# Designing a minibinder against an Oceanospirillaceae thioesterase

The target is a thioesterase from an Oceanospirillaceae bacterium.

Target sequence: MISLEQLKKDYVDVIPVVVKWGEMDAFQHVNNTVYIRYIEDGRLGIFERLGMAEDLRATNKGPIFASITCDYLAPVTYPDTVWVASNIQQTSDKKITLEQVIYSEKLGKLAAKATSLCIYYDYQALRSCEITKNISQALDELNS

Starting binder: SAVFGRLLDRYMERFFENLSPREAFRAFMRLQDELVQRAEELRRRGRDDDDDEALERFAEEQARRLEEELRRQ

Every structure and outcome here is a computer prediction, not a measurement.

1. Problem: What does p.Leu8Met + p.Arg26Leu do to the starting binder, our first parent? Leu8, in helix 1, rests on the target's Tyr123; Arg26, in helix 2, lies against target Leu44 and salt-bridges Glu48. Solution: The predicted effect is strongly negative. The mutant cannot be placed reliably on the target. Leucine cannot pair with an acid, which may matter, but either change could be responsible.

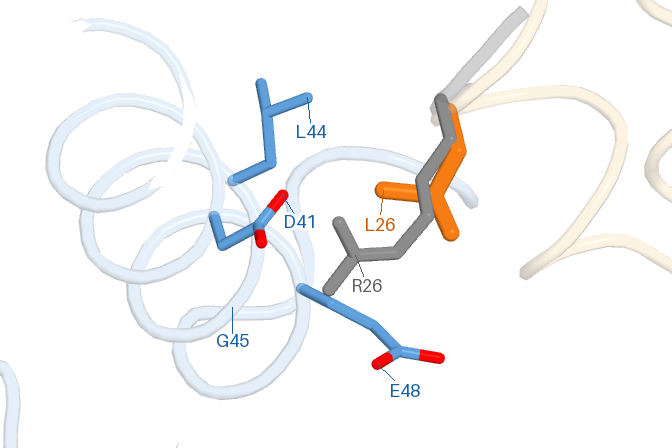
The p.Arg26Leu change beside Asp41, Leu44, Gly45 and Glu48, with the old side chain gray, the new one orange and target residues blue. These views use one predicted model apiece and draw its polar contacts as dashes; only those that persist from model to model count as bonds in the text.

2. Problem: How does p.Phe16Ser + p.Arg26Lys fare? Phe16, in helix 1, leans on target Leu56 and Arg57, while Arg26 meets Leu44 and Glu48. Solution: The mutant ranks lower. Lys26 keeps the salt bridge but leaves Leu44, Ser16 only grazes Arg57, and binder Phe25 slips off Glu48. Lost packing is the likely cost.

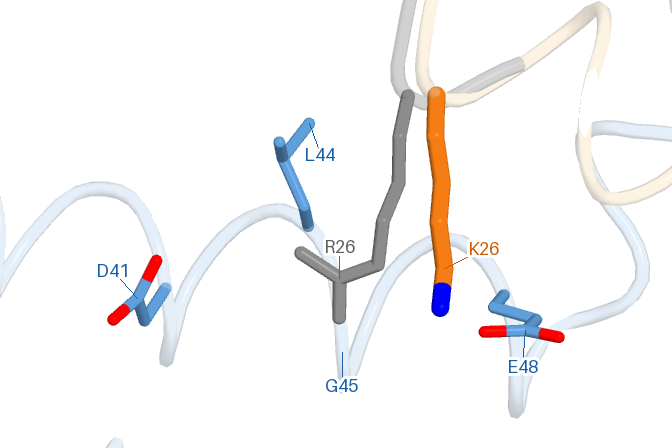
The p.Arg26Lys change near target Asp41, Leu44, Gly45 and Glu48.

3. Problem: What about p.Phe16Ala alone, replacing the ring that touches target Leu56 and Arg57? Solution: It comes out behind in the prediction. Ala16 makes no lasting contact, suggesting that a methyl group is too short to cover this patch.

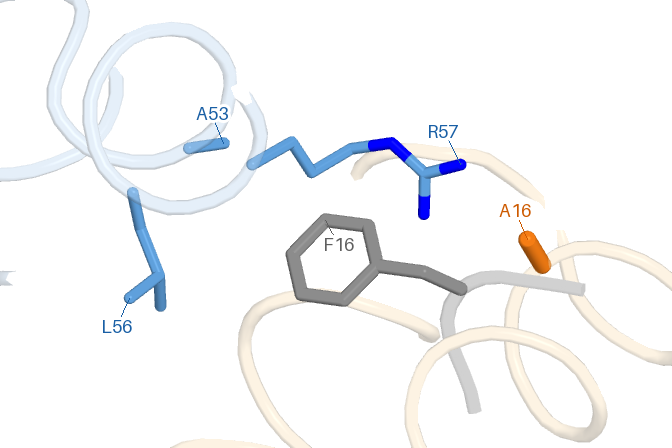
The p.Phe16Ala change near target Ala53, Leu56 and Arg57.

4. Problem: What follows from p.Phe25Ile? Phe25, in helix 2, nestles among target Phe47, Glu48, Met52, Ala53 and Leu56. Solution: By the model, the mutant is far less likely to bind. No dependable pose emerges. Isoleucine is also hydrophobic, so this site probably needs the ring's size and flat shape.

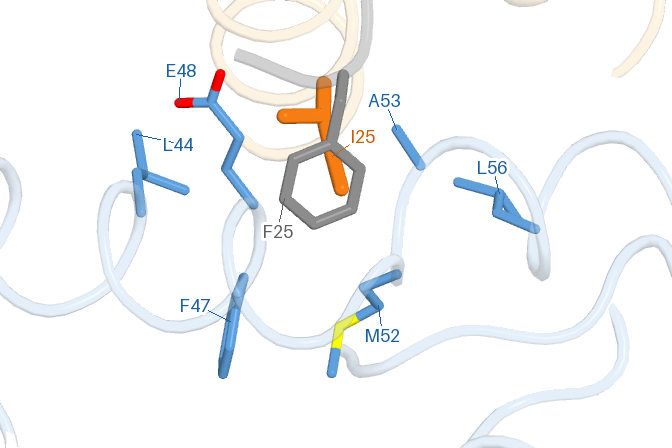
The p.Phe25Ile change amid target Leu44, Phe47, Glu48, Met52, Ala53 and Leu56.

5. Problem: How does p.Val36Ala compare, given that Val36, in helix 2, only brushes target Ile64? Solution: It ranks higher and becomes the parent. Ala36 has no stable target contact; binder Met29 gains Tyr123, while binder Gln32 loses its hydrogen bond to that tyrosine. These shifts do not clearly explain the gain, though alanine suits a helix better than valine.

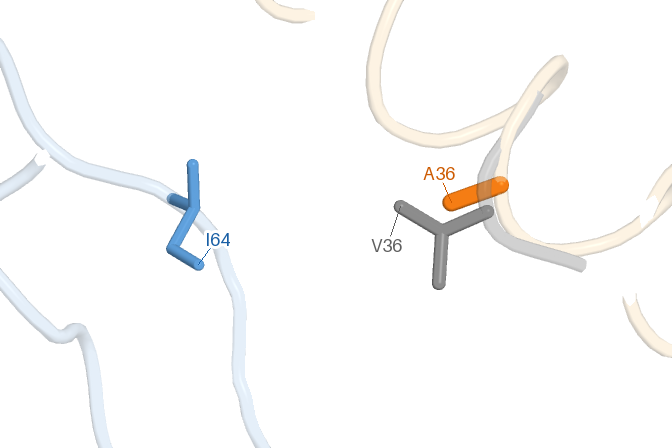
The p.Val36Ala change near target Ile64.

6. Problem: What happens with p.Asp9Ser + p.Arg22Ser? Asp9, in helix 1, stays off the target; Arg22, in helix 2, packs against target Glu48 and salt-bridges it. Solution: The predicted effect is positive, and both changes carry forward. Ser22 hydrogen-bonds to Glu48 and Ser9 skims Tyr123. Binder Gln32 hydrogen-bonds to Tyr123 and the Phe65 backbone, and Met12 meets Asn60, though Met29 leaves Tyr123. The binder may seat better, but neither serine can take sole credit.

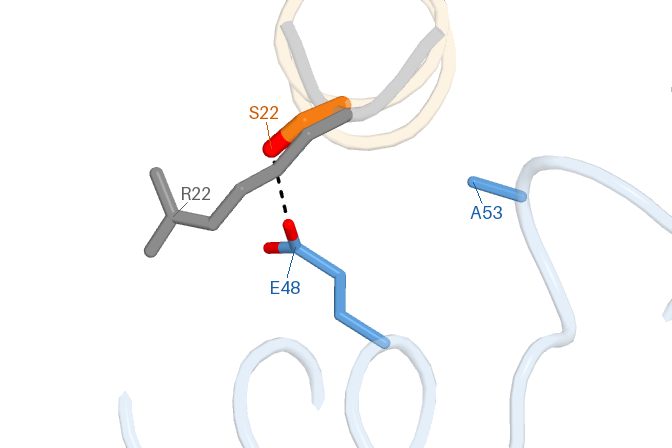
The p.Arg22Ser change near target Glu48 and Ala53.

7. Problem: Where does p.Gly5Tyr + p.Gln32Phe land? Gly5, in helix 1, scarcely reaches target Leu126; Gln32, in helix 2, touches Ile64 and hydrogen-bonds to Tyr123 and the Phe65 backbone. Solution: It lands far behind in the prediction. Tyr5 lies on target Gln124 and Leu126, and Phe32 on Ile64 and Tyr123, without the hydrogen bonds. Binder Met12 loses Asn60, and binder Arg30 nears the target's like-charged Arg37. Added bulk may shift the binder unfavorably.

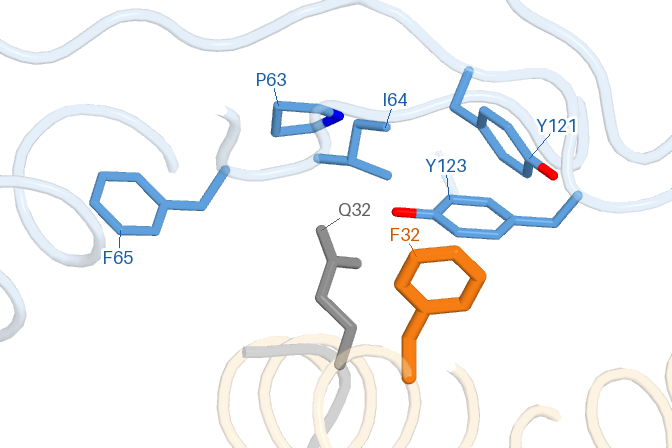
The p.Gln32Phe change near target Pro63, Ile64, Phe65, Tyr121 and Tyr123.

8. Problem: What is the effect of p.Ala63Val, at a helix 3 position away from the target? Solution: The mutant ranks far lower. Val63 is also out of contact, so the interface offers no explanation. A branched side chain might disturb the binder's own fold.

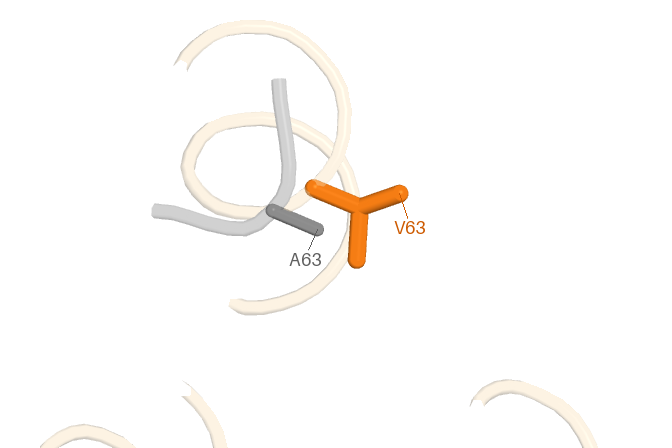
The p.Ala63Val change, with no target residue close enough to draw.

9. Problem: What comes of p.Phe16Tyr + p.Phe25Ser? Phe16 covers target Leu56 and Arg57; Phe25 sits among Phe47, Glu48, Met52, Ala53, Leu56 and Pro63. Solution: The predicted effect is heavily negative. The model finds no convincing placement. Given mutant 4, removing the ring at 25 is probably enough, so Tyr16 cannot be judged.

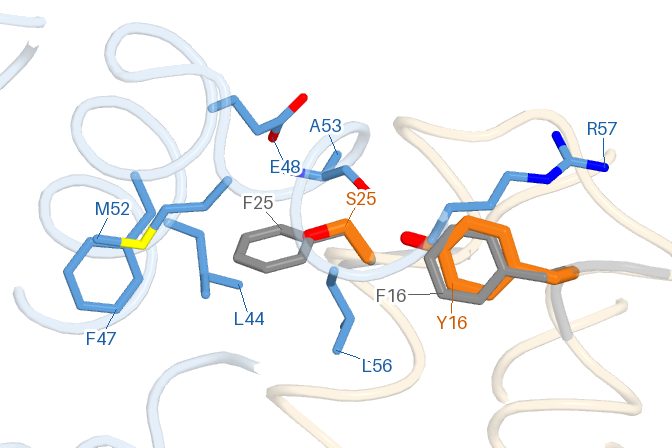
The p.Phe16Tyr + p.Phe25Ser mutant laid onto the parent's pose, near target Leu44, Phe47, Glu48, Met52, Ala53, Leu56 and Arg57.

10. Problem: How does p.Met12Ile + p.Gln32Phe do? Met12, in helix 1, touches target Leu56, Asn60 and Tyr123; Gln32 meets Ile64 and hydrogen-bonds to Tyr123 and the Phe65 backbone. Solution: It comes out ahead in the prediction and is the new parent. Ile12 keeps Leu56 and Asn60, while Phe32 settles against Ile64, Tyr121 and Tyr123. Binder Phe4, Phe16 and Met29 gain Leu126, Ala53 and Tyr123 respectively, though Arg26 loses its packing against Glu48. Aromatic packing plausibly outweighs the lost hydrogen bonds. Mutant 7 also had Phe32, so either Tyr5 hurt there or the ring needs Ile12.

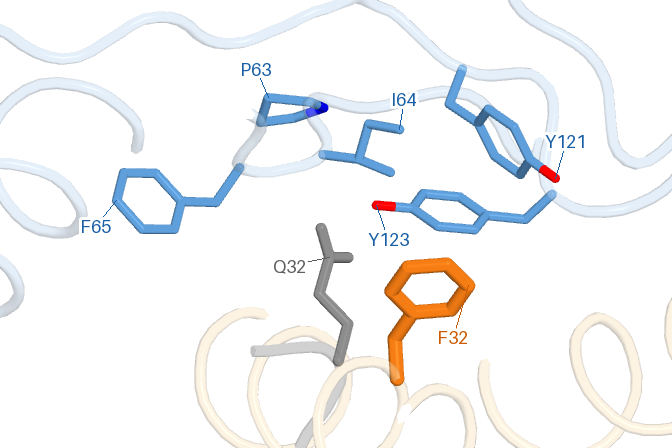
The p.Gln32Phe change near target Pro63, Ile64, Phe65, Tyr121 and Tyr123.

11. Problem: What does p.Leu31Phe + p.Phe32Ala bring? In helix 2, Leu31 is clear of the target, while Phe32 contacts Ile64, Tyr121 and Tyr123. Solution: The model rates it less likely to bind. Phe31 finds no partner and Ala32 just grazes Tyr123. Binder Arg26, Met29 and Arg30 pick up contacts, but helix 1 loses its hold on target Tyr123, Asn60 and Ala53. Shifting the ring by one residue apparently turns it away from its site.

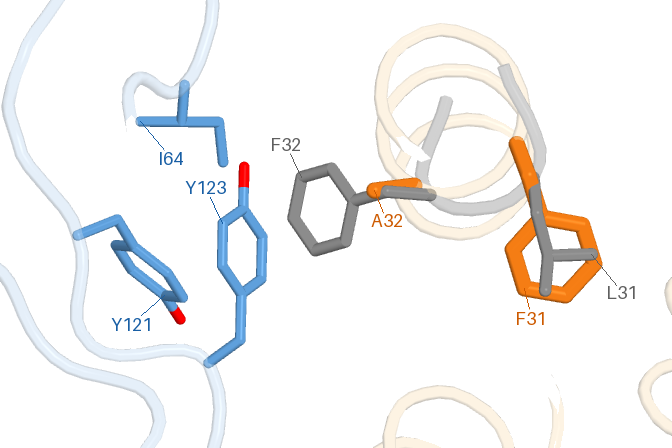
The p.Leu31Phe + p.Phe32Ala changes near target Ile64, Tyr121 and Tyr123.

12. Problem: And p.Leu8Thr + p.Glu40Arg? Leu8 rests on target Tyr123; the binder's Glu40, in helix 2, has no steady partner across the interface. Solution: This mutant ranks lower. Thr8 still touches Tyr123 and hydrogen-bonds to its backbone, while Arg40 stays out of contact. Leucine's larger hydrophobic surface may be worth more than that bond, or the charge reversal may unsettle the binder.

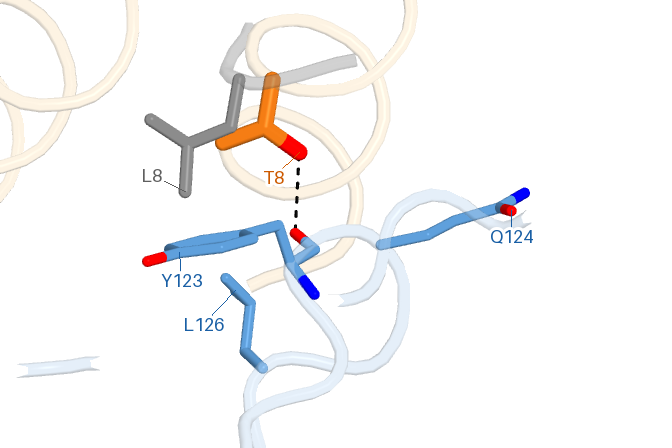
The p.Leu8Thr change near target Tyr123, Gln124 and Leu126.

13. Problem: What results from p.Phe16Ile + p.Arg26Leu? Phe16 now spans target Ala53, Leu56 and Arg57; Arg26 touches Leu44 and salt-bridges Glu48. Solution: The mutant falls far behind in the prediction. As with the earlier Leu26 mutant, its placement is uncertain. That points toward the missing salt bridge, although losing Phe16 is costly by itself.

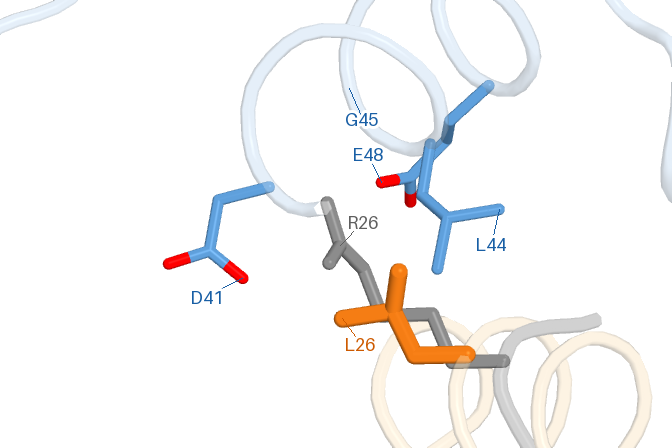
The p.Arg26Leu change near target Asp41, Leu44, Gly45 and Glu48.

14. Problem: How does p.Phe4Tyr turn out, where helix 1 leans on target Leu126? Solution: The predicted effect is roughly neutral, and the parent stays. Tyr4 keeps that contact and binder Met29 gains Pro63. Either ring seems to serve.

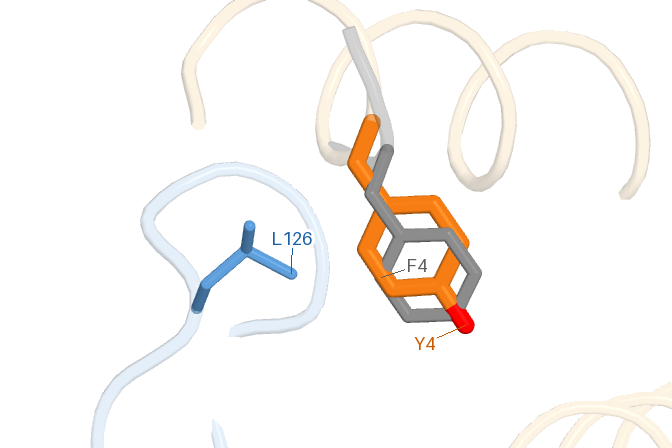
The p.Phe4Tyr change near target Leu126.

15. Problem: What about p.Ser22Lys + p.Glu67Ala? Ser22 hydrogen-bonds to target Glu48; Glu67, in helix 3, lies outside the interface. Solution: It ranks much lower. Lys22 lies against Glu48 without forming a salt bridge, Ala67 remains out of contact, and binder Phe16 loses Leu56. The longer side chain may displace the binder, or Glu67 may support its fold.

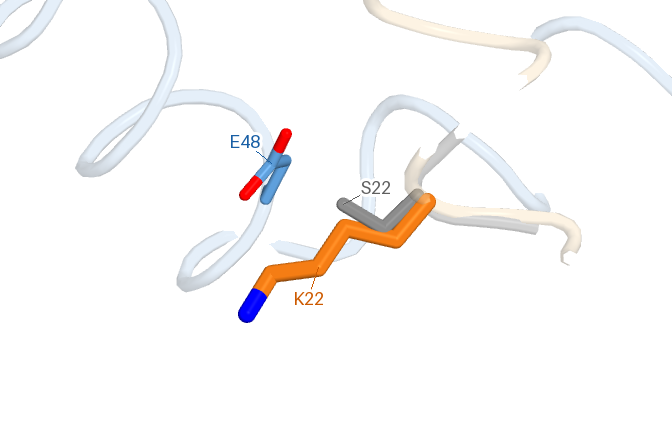
The p.Ser22Lys change near target Glu48.

16. Problem: What does p.Ala39Ile do at a helix 2 position clear of the target? Solution: It comes out about level in the prediction and is not kept. Ile39 makes no lasting target contact either, which probably explains the tie.

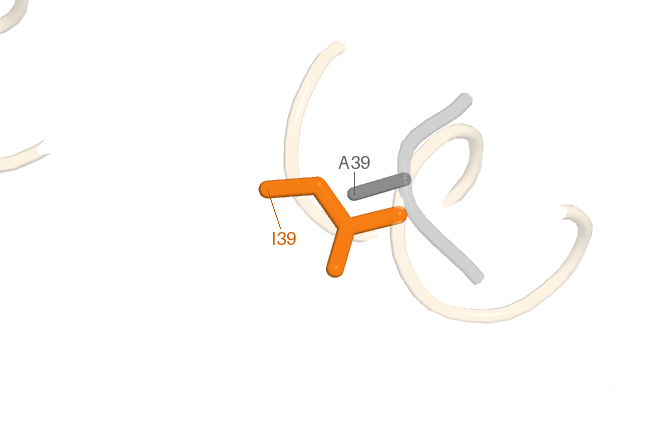
The p.Ala39Ile change, with no target residue close enough to draw.

The best design is mutant 10, carrying p.Asp9Ser + p.Met12Ile + p.Arg22Ser + p.Gln32Phe + p.Val36Ala. It ranks far above the start, with a confidently predicted interface.

Final binder: SAVFGRLLSRYIERFFENLSPSEAFRAFMRLFDELAQRAEELRRRGRDDDDDEALERFAEEQARRLEEELRRQ

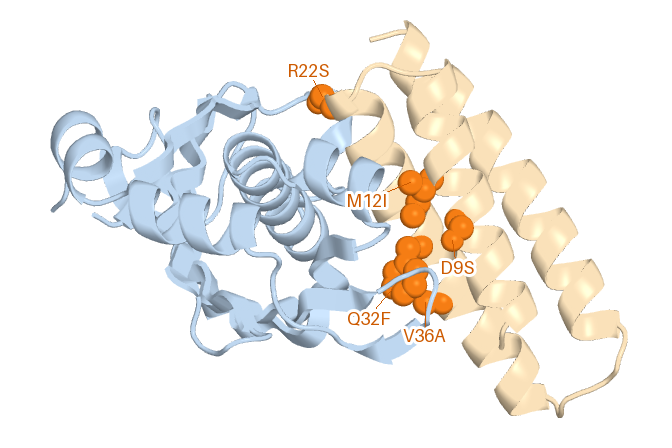
The whole final complex, with the target pale blue, the binder pale orange and side chains that differ from the start as orange spheres.

For this target, the predictions favor a largely hydrophobic face on binder helices 1 and 2. The clearest preferences are for Phe25, against target Phe47, Met52, Ala53 and Leu56, and Phe16, over Ala53, Leu56 and Arg57. Binder Phe32, together with Ile12, appears to suit target Ile64, Tyr121 and Tyr123. Binder Leu8, Phe28 and Met29 also surround Tyr123, and either phenylalanine or tyrosine at 4 covers Leu126.

At target Glu48, the predictions favor a salt bridge from binder Arg26 and a hydrogen bond from a small Ser22, though neither position was changed alone. Alanine is preferred to valine at binder position 36. The modelled results argue against shrinking the rings at 16, 25 or 32, against leucine at 26 and, tentatively, against bulk at 5 or lysine at 22. They also argue against valine at 63, even though it sits away from the target.